# Minibinder variants against a DUF413 domain-containing protein

The target is a DUF413 domain-containing protein from Alteromonadales.

Target sequence: MTLIHGFIAATQFYDDVNFPRGFRKSGDFNIAEAELLTQLGKRLLMLEKAICSPENDVEIQFVNMCESQLEGQTKVELLWKKYIKITRHKSFHCLNGSIFTQAAAR

Starting binder sequence: SPYFERLLRVLSRGVSPEVEARIRRMLGVLMEPARTERKYVRRAMYIRSMVRQYGLSREQLREAVEIVAEVMRERGLNPSEAREVLQ

All structures and binding outcomes here are computed predictions, and none comes from an experiment.

## Trial 1: V29I

Binder V29, in helix 2, rests against target I60 and N64. Following V29I, how does predicted binding compare with that of the starting design, the first reference?

Result: It is predicted to bind better, and this variant becomes the reference. I29 touches the same residues, and its extra carbon probably fills the space more snugly. Binder R22 gains a salt bridge with target E55, while binder Q53 stops packing against that glutamate.

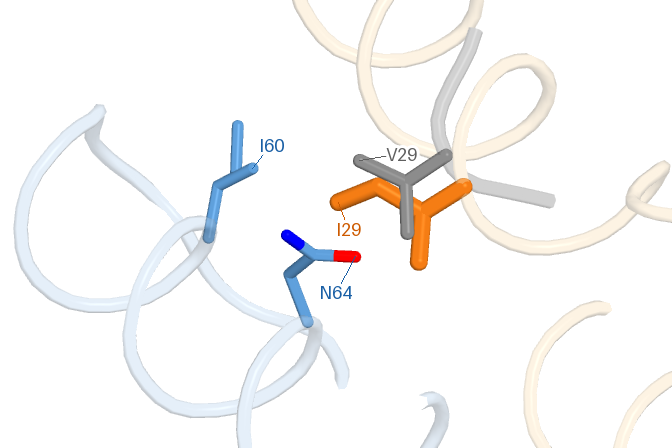
V29I beside target I60 and N64, with the old side chain gray, the new one orange and target residues blue. Throughout, dashed lines are the polar contacts of just the one model drawn; the text counts only contacts that most of the models share.

## Trial 2: E32R/S49A

Binder E32, in a loop, has no lasting target contact. Binder S49, in helix 3, hydrogen-bonds to the target backbone at A50 and I51 and lies against C52 and S53. Does E32R/S49A strengthen the modelled hold on the target?

Result: Yes, predicted binding strengthens, and both replacements join the reference. R32 hydrogen-bonds to target N64 and S68, while A49 keeps the serine's packing without its hydrogen bonds. Binder R22, M26 and Y46 lose contacts with target E55, V63 and S53, respectively. The arginine's bonds may help, but neither replacement can be credited separately here.

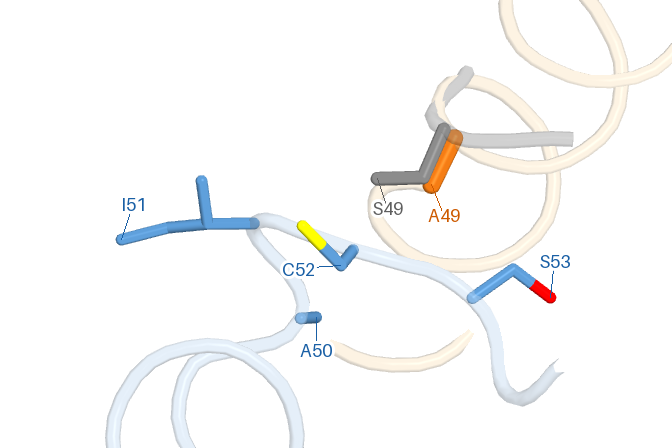
S49A beside target A50, I51, C52 and S53.

## Trial 3: R32L/Y46F

Binder R32 hydrogen-bonds to target N64 and S68. Binder Y46, in helix 3, bonds to the target's L47 backbone and presses against its A50 and V63. Would R32L/Y46F hurt the predicted grip?

Result: Yes, it is expected to weaken binding greatly, so the reference stands. L32 only grazes the arginine's partners. F46 meets target A50, P54 and V63 but lacks the hydroxyl for the backbone bond, and binder M45 loses target A50. Removing hydrogen bonds at both sites is a plausible cause.

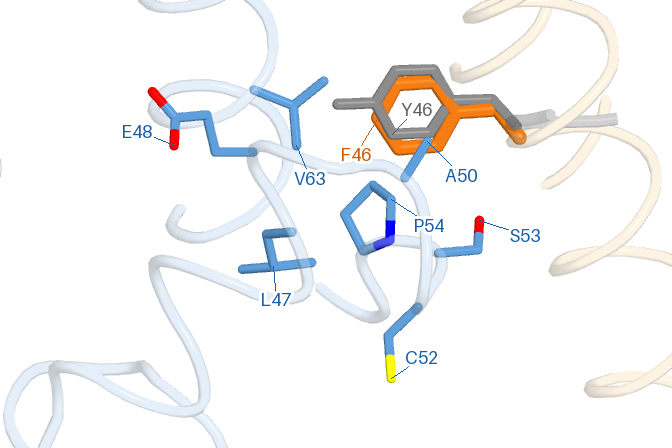
Y46F among target L47, A50, P54 and V63.

## Trial 4: R42K/Y54H

In helix 3, binder R42 hydrogen-bonds to the target's E48 backbone and forms a salt bridge with its E67. Binder Y54, farther along, skims target P54 and E55. Does R42K/Y54H make the binder less effective in the model?

Result: No, it is predicted to bind far more effectively, and both replacements carry forward. K42 retains the arginine's interactions and adds packing against target K49 and E67. H54 makes no stable contact, and binder M26 regains target V63. Lysine may fit this site more closely, although removing the tyrosine could also contribute.

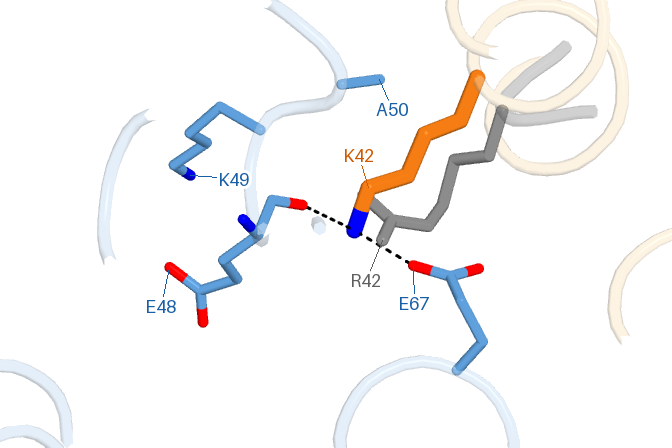
R42K beside target E48, K49, A50 and E67.

## Trial 5: R32E

In the current reference, binder R32 only brushes target S68. Is any binding benefit expected from R32E, which restores the starting residue?

Result: None. It is a predicted liability and is not kept. E32 makes no persistent target contact. So little contact is lost that charge is a likelier explanation: glutamate may be unwelcome near a target helix carrying the acidic E67.

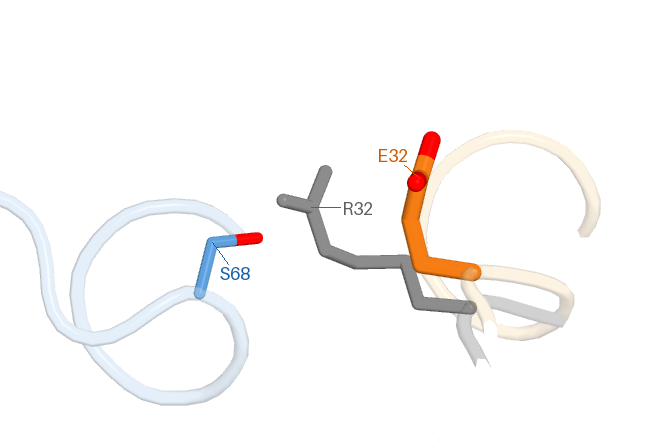
R32E near target S68.

## Trial 6: Y46K/M50W

Binder Y46 now hydrogen-bonds to the target backbone at L47 and E48 and nestles against A50, V63 and E67. Binder M50, a helical turn away, lightly touches target S53. Is predicted binding up, down or flat after Y46K/M50W?

Result: Down sharply in the prediction, leaving the reference unchanged. The variant cannot be placed reliably on the target, so its contacts are unknown. Losing the tyrosine's ring and hydroxyl, adding a bulky tryptophan, or both could be responsible.

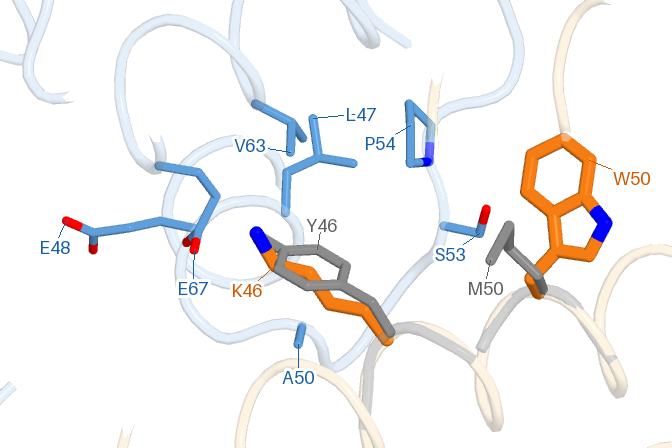
Y46K/M50W laid onto the reference pose, near target L47, E48, A50, S53, V63 and E67.

## Trial 7: I29A/R32S

Binder I29 now leans on target N64 and E67, while binder R32 just reaches target S68. Following I29A/R32S, how does modelled binding compare with the reference?

Result: It is predicted to bind worse, and the reference stays. A29 retains only target N64, and S32 still grazes target S68. Binder K42 gains packing with target A50, and binder R52 and Q53 bond to the target backbone at I51 and S53. Reduced packing at position 29 may outweigh these gains, though the serine's effect is not separated.

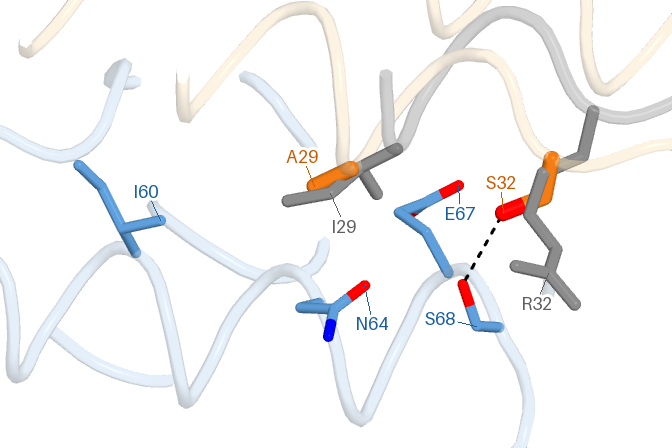
I29A/R32S beside target I60, N64, E67 and S68.

## Trial 8: R38E

Binder R38, in helix 3, lies against target R106 and bonds to its backbone, but also sits near the positive charge of target K49. Does R38E strengthen the predicted hold?

Result: No, computed binding stays roughly where it was, and the reference keeps R38. E38 has no lasting partner. Relief from charge repulsion may offset the lost contacts, or those contacts, at the very end of the target chain, may be worth little.

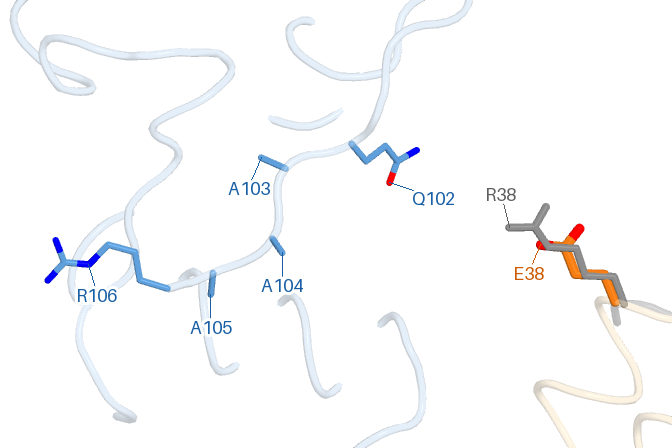
R38E near target Q102 through R106.

## Trial 9: R22V/R38K

Binder R22, in helix 2, hydrogen-bonds to the backbone of target E55, and binder R38 contacts target R106. Would R22V/R38K hurt the modelled grip?

Result: Yes, predicted binding is much weaker, and neither replacement is kept. No trustworthy bound arrangement emerges. Since position 38 tolerates even charge reversal, suspicion falls on V22, whose short side chain cannot hydrogen-bond, although it is not tested alone.

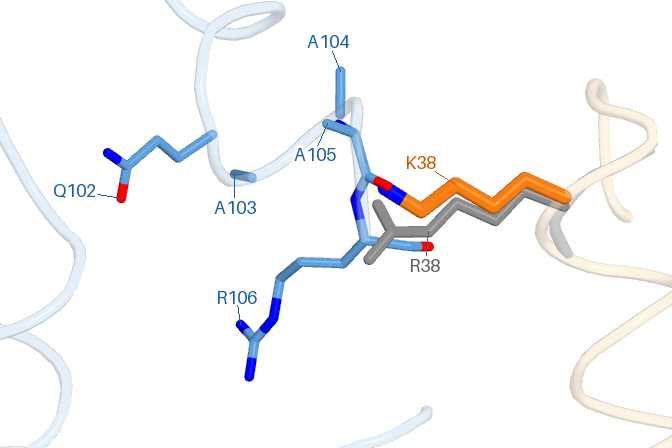
R38K laid onto the reference pose, near target Q102 through R106.

## Trial 10: R22E/R38E

Binder R22 and R38 bond to the target backbone at E55 and R106, respectively. Does reversing both charges with R22E/R38E make the binder less effective in the prediction?

Result: Yes, it is predicted to be far less effective, so the reference holds. E22 merely skims target P54, E55 and I60, and E38 has no steady partner. Binder M26 and Q53 lose their packing with target V63 and S53. Because R38E alone changes little, R22E is the probable cause, perhaps through the lost hydrogen bond and repulsion from target E55.

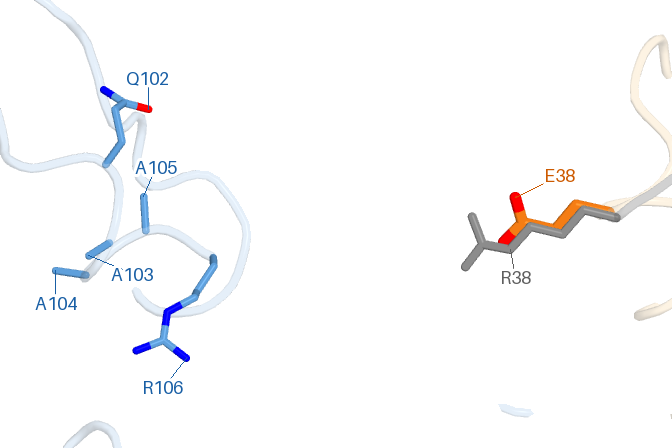
R38E beside target Q102 through R106.

## Trial 11: K42H/A49D

Binder K42 bonds to the target's E48 backbone, packs with its K49 and pairs with its E67. Binder A49 sits against target C52 and S53. Is any binding benefit expected from K42H/A49D?

Result: None. It is a severe predicted liability and is dropped. The model finds no dependable placement for the variant. Histidine may lack the reach and charge for the salt bridge, while aspartate may force a charge against the target loop. Either could explain the decline.

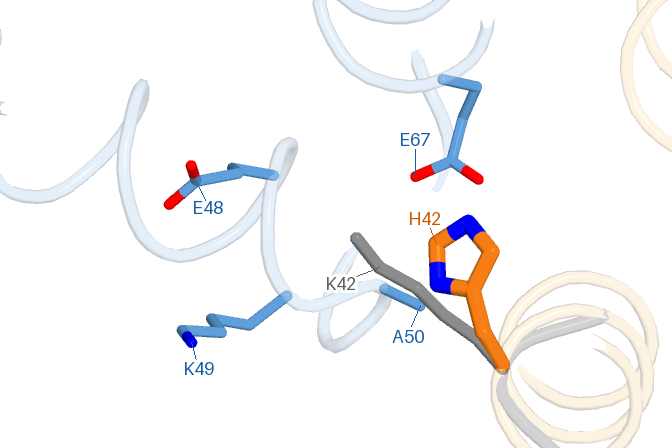
K42H laid onto the reference pose, near target E48, K49, A50 and E67.

## Trial 12: K42R/Y46R

Binder K42 forms a salt bridge with target E67, and binder Y46 spans target A50, V63 and E67. Both also hydrogen-bond to the target backbone. Is modelled binding up, down or flat after K42R/Y46R?

Result: Down, according to the prediction, and the reference remains. R42 keeps only its bond to target E48. R46 preserves the tyrosine's contacts and takes over the salt bridge, and binder R38 is no longer close to target K49. Lost packing at position 42 may matter, or a flexible arginine may substitute imperfectly for the ring.

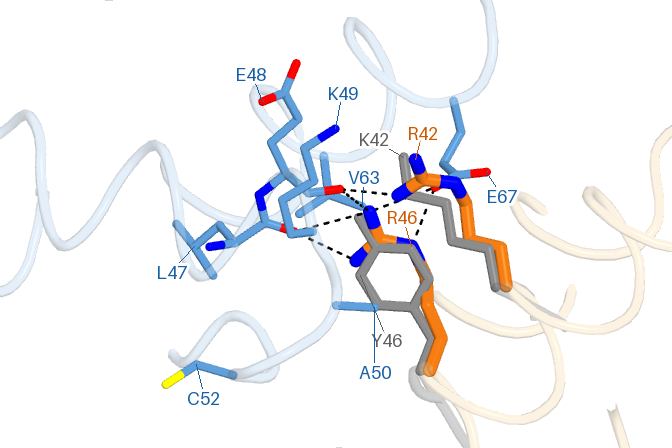
K42R/Y46R among target L47, E48, K49, A50, V63 and E67.

## Trial 13: R25G/Y46H

Binder R25, in helix 2, forms a salt bridge with target D57 and rests on target I60. Binder Y46 bonds to the target backbone at L47 and E48. Following R25G/Y46H, how does predicted binding compare with the reference?

Result: It is expected to bind worse and is not adopted. G25 loses the arginine's contacts. H46 touches target A50 and bonds to E67 but gives up V63 and the backbone bonds. Binder K42 and M45 also lose packing, although binder R22 gains a salt bridge with target E55. Both replacements plausibly contribute, and glycine may also loosen the helix.

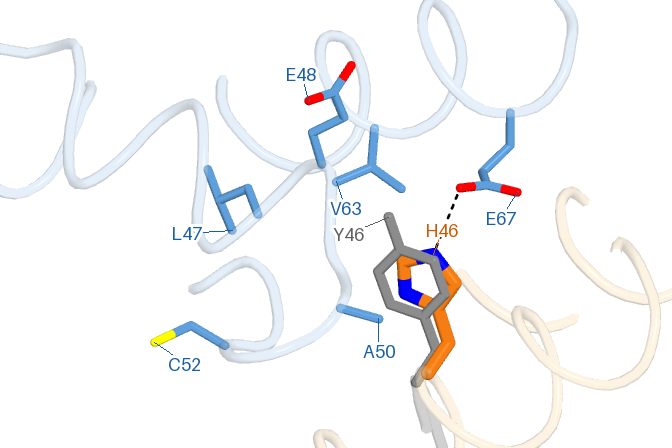
Y46H among target L47, E48, A50, V63 and E67.

## Trial 14: Y46F/A49I

Binder Y46 hydrogen-bonds to target L47 and E48, while binder A49 tucks against target C52 and S53. Does Y46F/A49I strengthen the computed hold?

Result: No, predicted binding gets far weaker, and the reference is retained. The variant's position on the target is uncertain. Phenylalanine again removes the hydroxyl, and isoleucine may crowd the target loop. Both trials containing Y46F fare badly, suggesting that the hydroxyl matters, but neither isolates it.

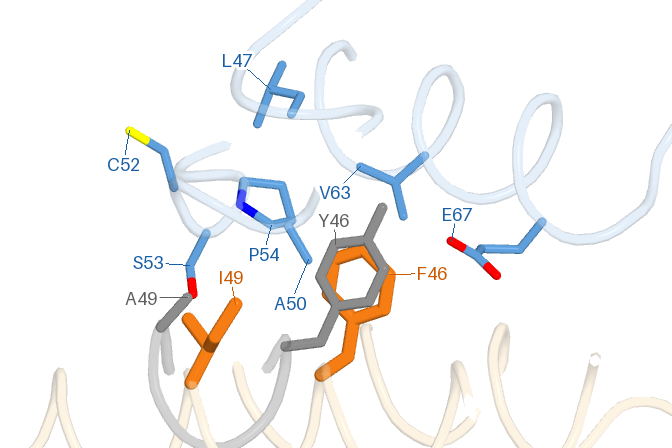
Y46F/A49I near target L47, A50, C52, S53 and V63.

## Trial 15: A49D/M50G

Binder A49 lies against target C52 and S53, and binder M50 brushes the latter. Would A49D/M50G hurt the predicted grip?

Result: Yes, modelled binding weakens greatly, and the pair is set aside. No reliable complex is available to inspect. A49D appears in another large loss, consistent with a site that disfavors charge, though G50 could also destabilize helix 3.

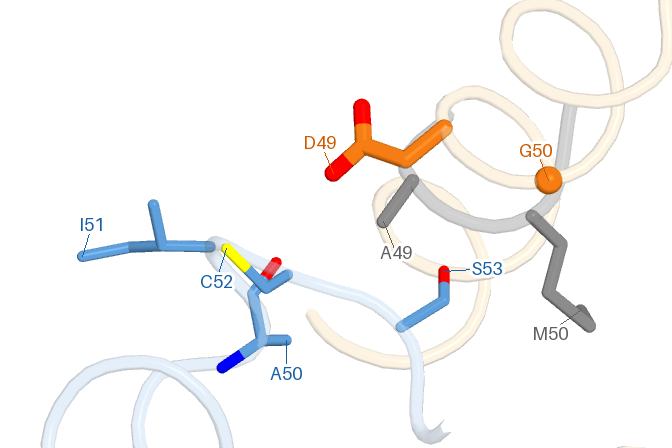
A49D/M50G beside target A50, I51, C52 and S53.

## Trial 16: R22H/R32Q

Binder R22 bonds to the backbone of target E55, and binder R32 grazes target S68. Does R22H/R32Q make the binder less effective in the model?

Result: No, it is predicted to be about equally effective, and the reference stays. H22 bonds to the backbone of target P54 and packs against target I60, while Q32 still brushes target S68. Binder M26 and Q53 lose some packing, and binder R38 is no longer near target K49. Histidine's new contacts may compensate, suggesting that neither position strictly needs arginine.

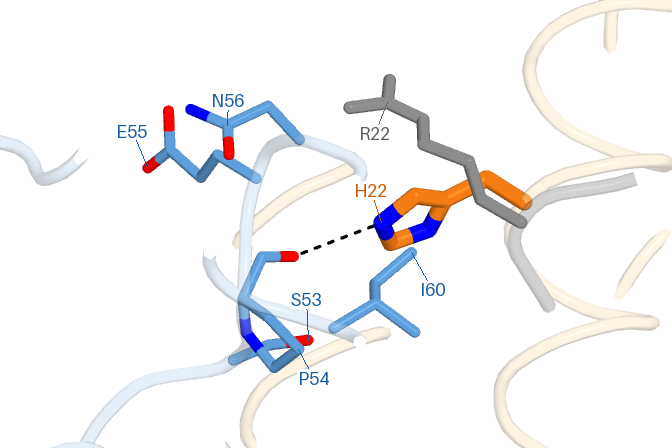
R22H beside target P54, E55 and I60.

## What this target wants from a binder

The best design comes from trial 4. It carries V29I/E32R/R42K/S49A/Y54H and is predicted to bind far better than the start, with a confidently modelled interface.

Final binder sequence: SPYFERLLRVLSRGVSPEVEARIRRMLGILMRPARTERKYVKRAMYIRAMVRQHGLSREQLREAVEIVAEVMRERGLNPSEAREVLQ

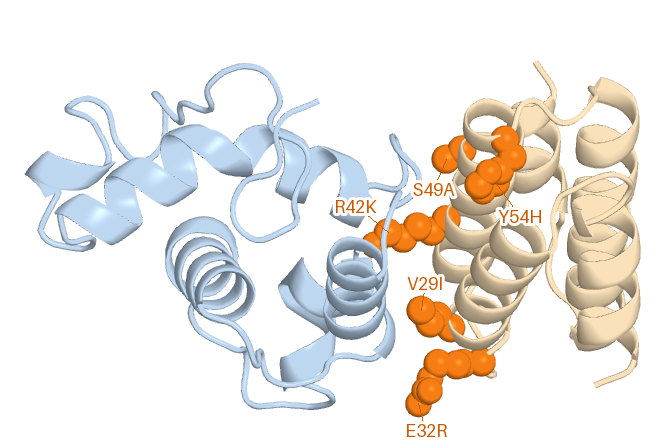
The whole final complex, with the target pale blue, the binder pale orange and side chains that differ from the start as orange spheres.

On binder helix 3, the predictions favor tyrosine at 46, combining ring packing with hydrogen bonds to the target's L47 and E48 backbone. They also favor lysine at 42, linking target E48 and E67, and a small, uncharged alanine at 49 against target C52 and S53. Binder M45 and Q53 add packing alongside.

On helix 2, they favor a side chain at 22 that can hydrogen-bond to the target backbone, arginine at 25 opposite target D57, and hydrophobic packing from binder M26 and I29. Loop position 32 suits arginine and appears to accept glutamine, while position 38 in helix 3 tolerates charge reversal.

The predictions argue against glutamate at binder positions 22 and 32, short side chains at 22, 25 and 29, charge or bulk at 49, and replacing Y46. Most of these preferences are inferred from paired replacements, so each residue's share remains uncertain.